Biochemist: The target is an HTH cro/C1-type domain-containing protein from Paenibacillus: MELIYEGCHLEQVLERRRMSKSIFADKMGVNRSAVTNWCNGTNFMSIDNLFLACHILKCEPKDIYKYEPVRRAKQ

The starting minibinder is: QRIRMVLEDISPEEAQIYINLMAVAILDPDVEVSADELFEVVRDMEKAFKDLPKFKEYKRALKILRKLIEARQ

Folding the sequences together gives this model.
């Protein structure tokens, strides 16, 4: 199984939803610094936080954590 | 589509992102992977994470992933 991480798009989702990091942090029950660290990749959401974020932002996990589509190797 | 993770010498940060990416893959209807392969990956993740300091938290997250795979079937 091959899965290659391509980055966190939480900041882009927040912009699309027109939600500030401060308001999102309040809804998540975390400090604003935790949201900043998620957005810049210095920390990663727990699986519980990921699902809550998706609920609040009306999005799917694939909208936040991007992965490279893995192609079958040519033989 | 196959899912492959590099599970050697894994850091705590890598463990968390792999958990999150598995949740993404399990829940993405465009990802064509069998439940058997997904269960095998979760088993391999558990083996790889066993020696990490926060393994108890990772083990709980892996249980959630198994439930998501079951619901996918």
């Amino acid at each position: 199984m091959e899965l290659i991480y391509e980055g966190c798009h939480l900041e882009q989702v927040l912009e699309r939803r027109r939600m500030s990091k401060s308001i999102f942090a309040d809804k998540m029950g975390v400090n604003r610094s935790a949201v900043t660290n998620w957005c810049n990749g210095t920390n990663f959401m727990s699986i519980d936080n990921l699902f809550l974020a998706c609920h609040i932002l009306k999005c799917e996990p694939k909208d936040i954590y991007k992965y490279e589509p893995v192609r079958r190797a040519k033989q | 589509q196959r899912i492959r993770m590099v599970l050697e010498d894994i850091s705590p940060e890598e463990a968390q992102i792999y958990i999150n990416l598995m949740a993404v893959a399990i829940l993405d209807p465009d990802v064509e992977v069998s439940a058997d392969e997904l269960f095998e990956v979760v088993r391999d993740m558990e083996k790889a994470f066993k020696d990490l300091p926060k393994f108890k938290e990772y083990k709980r997250a892996l249980k959630i992933l198994r439930k998501l795979i079951e619901a996918r079937q």

Where do they meet?

Structural biologist: The binder's first helix lies across a largely hydrophobic surface that includes target Y5, F44, I47, L50, F51, Y65 and Y67. Its N-terminal loop meets the target's N-terminus, and its third helix reaches target I47, D48 and F51. These structures, like every change in binding, are computed rather than measured.

Biochemist: What does N20H do, in the binder's first helix?

Structural biologist: Predicted affinity decreases sharply, and no reliable pose emerges. Binder N20 hydrogen-bonds to the backbone of target M45 while resting against L50 and Y65. A bulkier ring probably cannot satisfy that backbone in the same space.

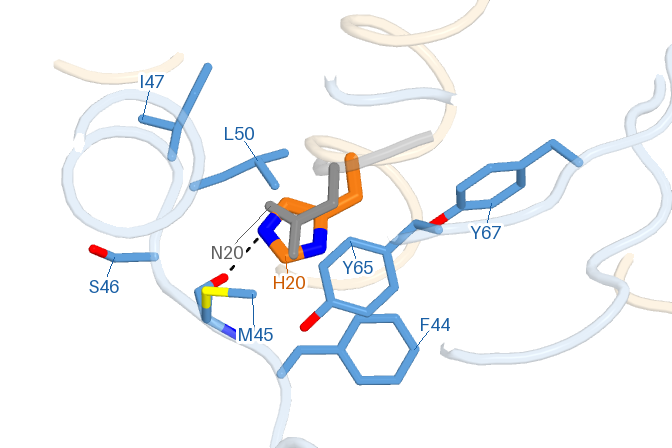
N20H near target M45, L50 and Y65, with the old side chain gray, the new one orange and target residues blue. Throughout, dashed lines are the polar contacts of just the one model drawn; the text goes by what most predictions agree on, which may be fewer bonds.

Biochemist: And L21M+A61S, in the first and third helices?

Structural biologist: Predicted affinity decreases. The methionine keeps leucine's contacts with target L3 and Y5 and adds Y67, while serine, like alanine, only grazes target I47. Binder Q16 stops packing against target M45. Either mutation could be responsible, and the starting design remains the current lead.

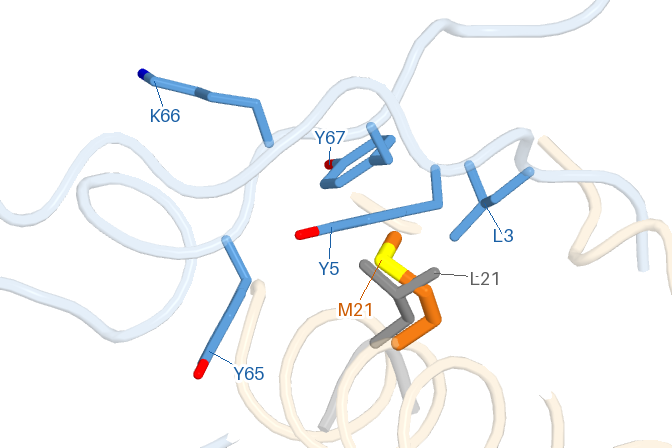
L21M beside target L3, Y5 and Y67.

Biochemist: How does A23Y+D28G fare?

Structural biologist: There is a large decrease in predicted affinity, with no dependable complex. Binder A23 sits just off target I47, where tyrosine may be too big. Glycine also removes binder D28's salt bridge to target K62 and hydrogen bond to Y67. The two effects cannot be separated.

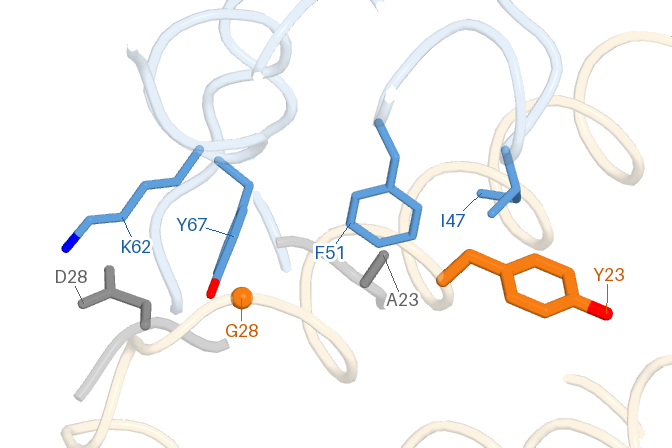
A23Y+D28G with target I47, F51, K62 and Y67.

Biochemist: What about D28L+E37R?

Structural biologist: Predicted affinity again decreases steeply, and the pose is uncertain. Leucine cannot make the polar bonds of binder D28, and E37R reverses a second-helix charge that only brushes target M1. Losing the aspartate is a plausible cause, but both variants lacking it carry another mutation.

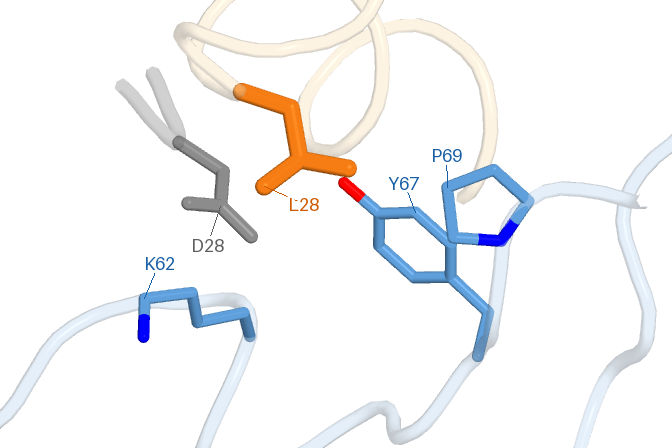
D28L near target K62, Y67 and P69.

Biochemist: Take E13Q+A25M, both in the first helix.

Structural biologist: Predicted affinity increases, making this the current lead. Binder E13 hardly meets target F44, whereas neutral glutamine packs against it. Methionine reaches target M1, where alanine has no stable contact. Either addition may help, and the gain comes despite binder L68 leaving target F51.

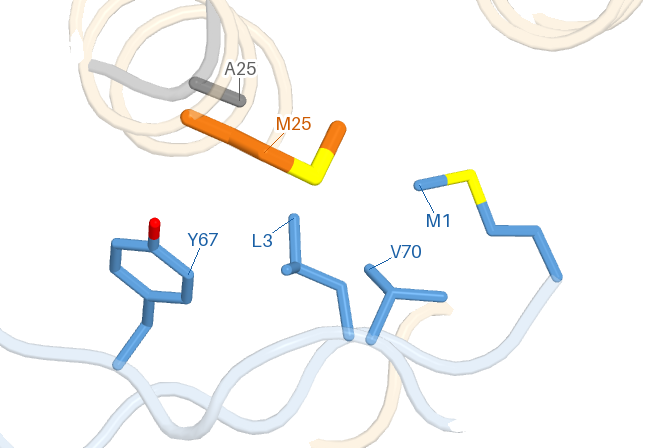
A25M with target M1, L3 and Y67.

Biochemist: What happens with R4Y+Q16R?

Structural biologist: Predicted affinity decreases greatly. Binder Q16 packs against target F44 and M45 and hydrogen-bonds to the M45 backbone. Arginine gives up all of that and merely skims target N43, while binder I17 loses target Y65. Loop position 4 makes only glancing contacts before and after, so I suspect Q16R.

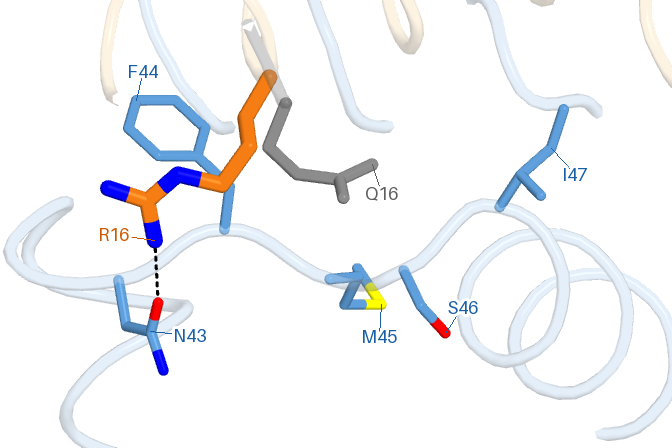
Q16R beside target N43, F44 and M45.

Biochemist: And R2Q+R4V, in the N-terminal loop?

Structural biologist: Predicted affinity is essentially unchanged, so the current lead stays. Neither residue at binder position 2 holds a contact, and both at position 4 just graze target E2 and L3. Binder D28's hydrogen bond to target Y67 disappears, suggesting that bond is dispensable.

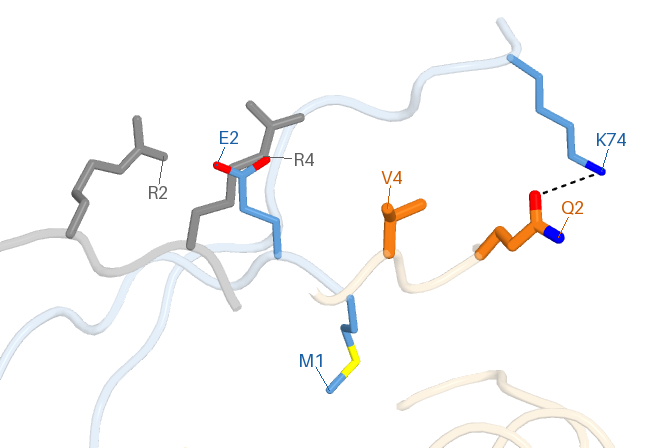
R2Q+R4V near target M1 and E2, with the old binder superimposed on the new pose.

Biochemist: What does M5K+A61D give?

Structural biologist: A large decrease in predicted affinity. Lysine loses the loop methionine's light touch on target L3, aspartate presses against target I47, and binder I17 loses target Y65. Burying a charge against isoleucine is probably costly, though the lysine may contribute.

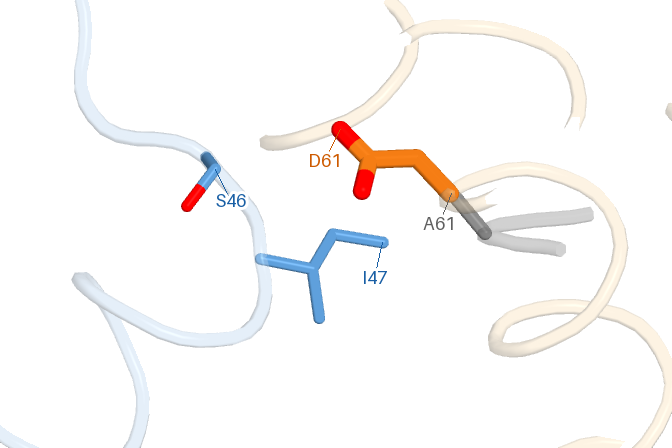
A61D next to target S46 and I47.

Biochemist: How about I17Y+A61F?

Structural biologist: Predicted affinity decreases drastically, leaving no trustworthy pose. Binder I17 nestles among target Y5, F44 and Y65, and binder A61 lies close to target I47. An aromatic ring could overcrowd either spot.

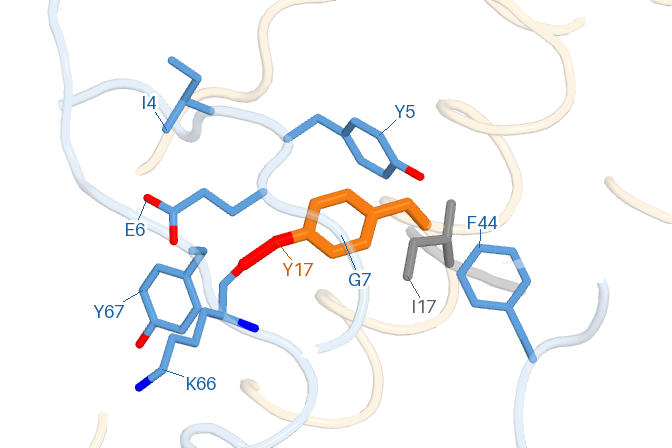
I17Y near target Y5 and F44.

Biochemist: And I17T alone?

Structural biologist: Here too predicted affinity decreases sharply, without a convincing complex. Threonine branches like isoleucine but is shorter and polar, so it probably fills the space among target Y5, F44 and Y65 poorly.

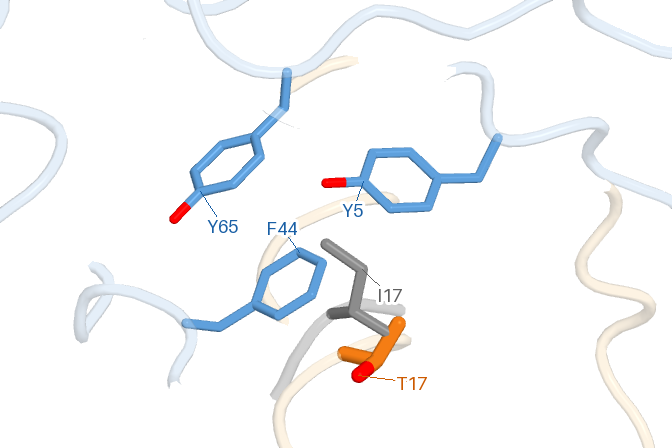
I17T among target Y5, F44 and Y65.

Biochemist: And I17L?

Structural biologist: Predicted affinity increases, and leucine is carried into the current lead. It packs against target Y5 and F44, though here not Y65, so the contacts alone do not explain the gain. Leucine keeps isoleucine's size and hydrophobicity and generally suits helices better, which may matter.

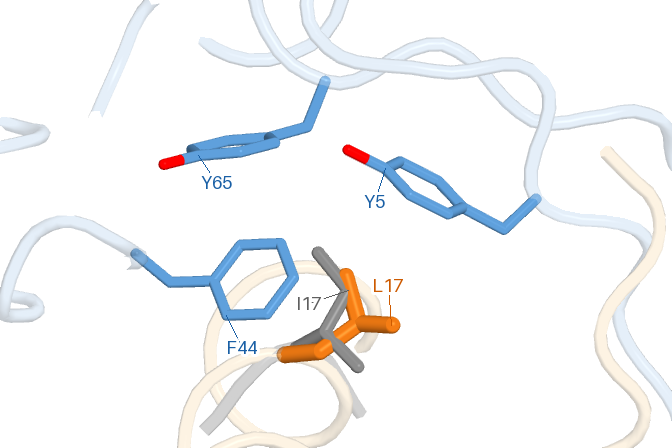
I17L among target Y5, F44 and Y65.

Biochemist: What comes of R4K+R60Y?

Structural biologist: Predicted affinity holds about level, and neither mutation is kept. In the current lead, binder R4 forms a salt bridge with target E2; lysine only packs there. In the third helix, tyrosine trades binder R60's salt bridge with target D48 for a hydrogen bond and packing. Neither bridge appears essential.

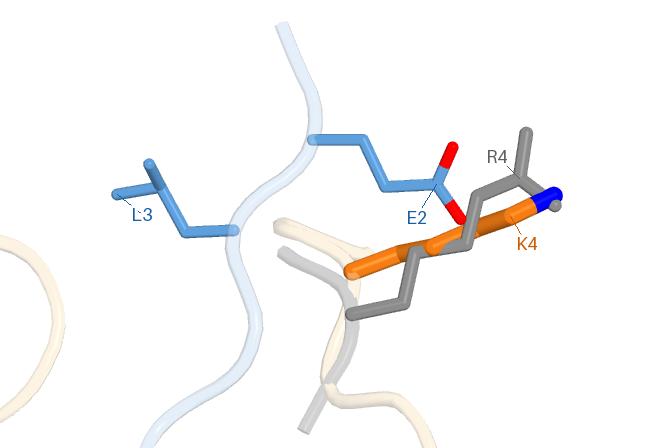
R4K beside target E2 and L3.

Biochemist: What about I19F, in the first helix?

Structural biologist: It brings a steep decrease in predicted affinity. Both side chains pack against target I47, and binder Q16 even gains target S46, so the contacts offer no clear explanation. The larger, rigid ring may strain the fit.

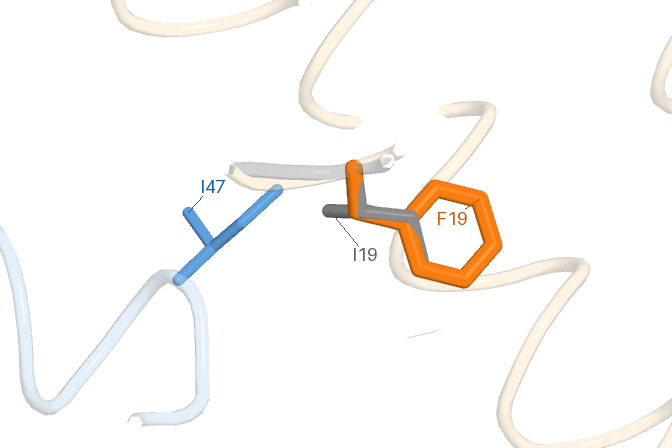
I19F against target I47.

Biochemist: And I19L+L38M?

Structural biologist: Predicted affinity barely moves, so the current lead stands. Leucine preserves the packing on target I47, consistent with an aliphatic preference here. In the second helix, methionine loses a faint contact with target M1. Binder R4's bridge to target E2 and binder I64's contact with target I47 also vanish, at little apparent cost.

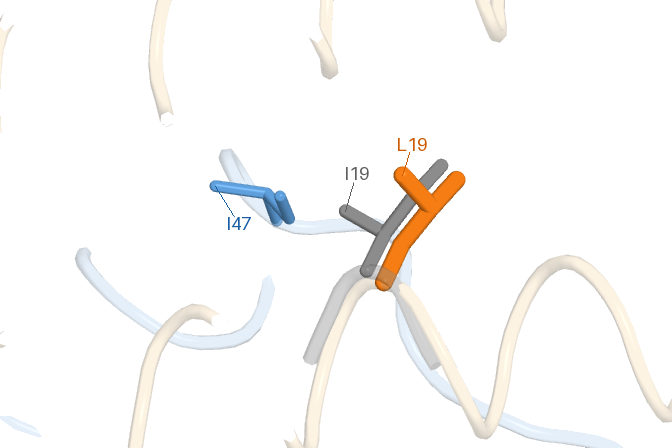
I19L against target I47.

Biochemist: How does I3R+A23V do?

Structural biologist: Predicted affinity increases, and both mutations join the current lead. Where alanine only grazes target I47, valine packs against I47, L50, F51 and P61, apparently filling a hydrophobic hollow. Arginine keeps isoleucine's contact with target Y5 and adds a backbone-to-backbone hydrogen bond, which needs no particular side chain. Binder R2, M5 and Q16 gain target E6, Y5 and S46, respectively, while binder D28 loses its bridge to target K62 and binder L65 leaves target I47. Neither mutation can take sole credit.

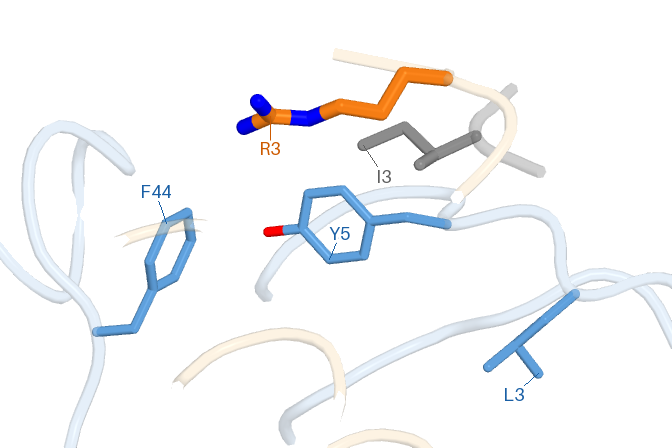
I3R with target L3, Y5 and F44.

Biochemist: And M5L, in the N-terminal loop?

Structural biologist: Predicted affinity stays about the same, so methionine remains. Leucine retains the backbone hydrogen bond and packing with target L3 but loses Y5. Binder R4, V6 and Y18 gain contacts with target I4, E2 and M1, respectively, perhaps compensating.

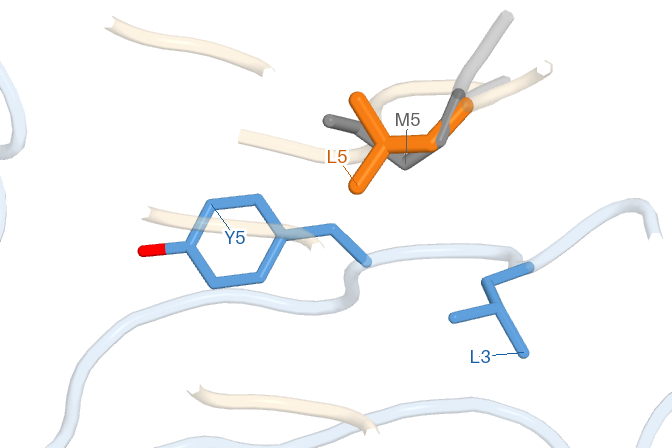
M5L beside target L3 and Y5.

Biochemist: Which design comes out best overall?

Structural biologist: The one carrying I3R+E13Q+I17L+A23V+A25M, with a confidently modelled interface and predicted affinity far above the start. Its sequence is: QRRRMVLEDISPQEAQLYINLMVVMILDPDVEVSADELFEVVRDMEKAFKDLPKFKEYKRALKILRKLIEARQ

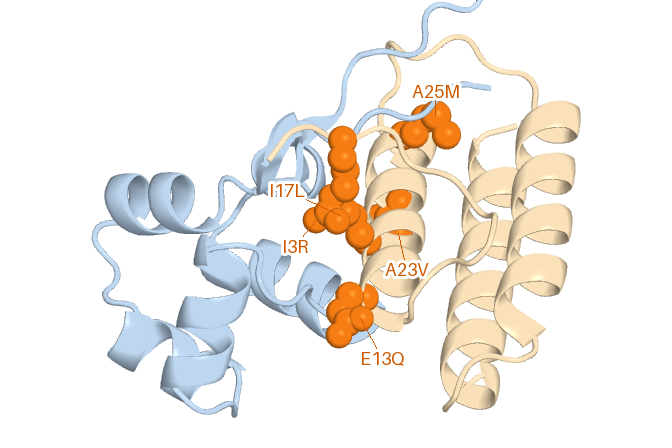
The final complex, with the target pale blue, the binder pale orange and side chains that differ from the start as orange spheres.

Biochemist: So what does this target want from a binder?

Structural biologist: The predictions favor a first helix with closely fitted hydrophobic side chains: leucine at 17 against target Y5, F44 and Y65, isoleucine or leucine at 19 against target I47, and L21 against target Y5. Binder N20 and Q16 supply amides that hydrogen-bond to the target M45 backbone. Valine at 23 in the hollow by target L50 and F51, glutamine at 13 on target F44 and methionine at 25 on target M1 also look favorable, though each arrives with a partner mutation.

Around that core, the favored design pairs the backbone of binder positions 3 and 5 with target Y5 and L3, and keeps a small alanine at 61 against target I47. Salt bridges from binder positions 4 and 60 seem optional, and the role of binder D28 remains unsettled. The predictions argue against histidine at 20, threonine at 17 and phenylalanine at 19. Less certainly, they disfavor arginine at 16, aromatic rings at 17, 23 or 61, and a charge pressed against target I47.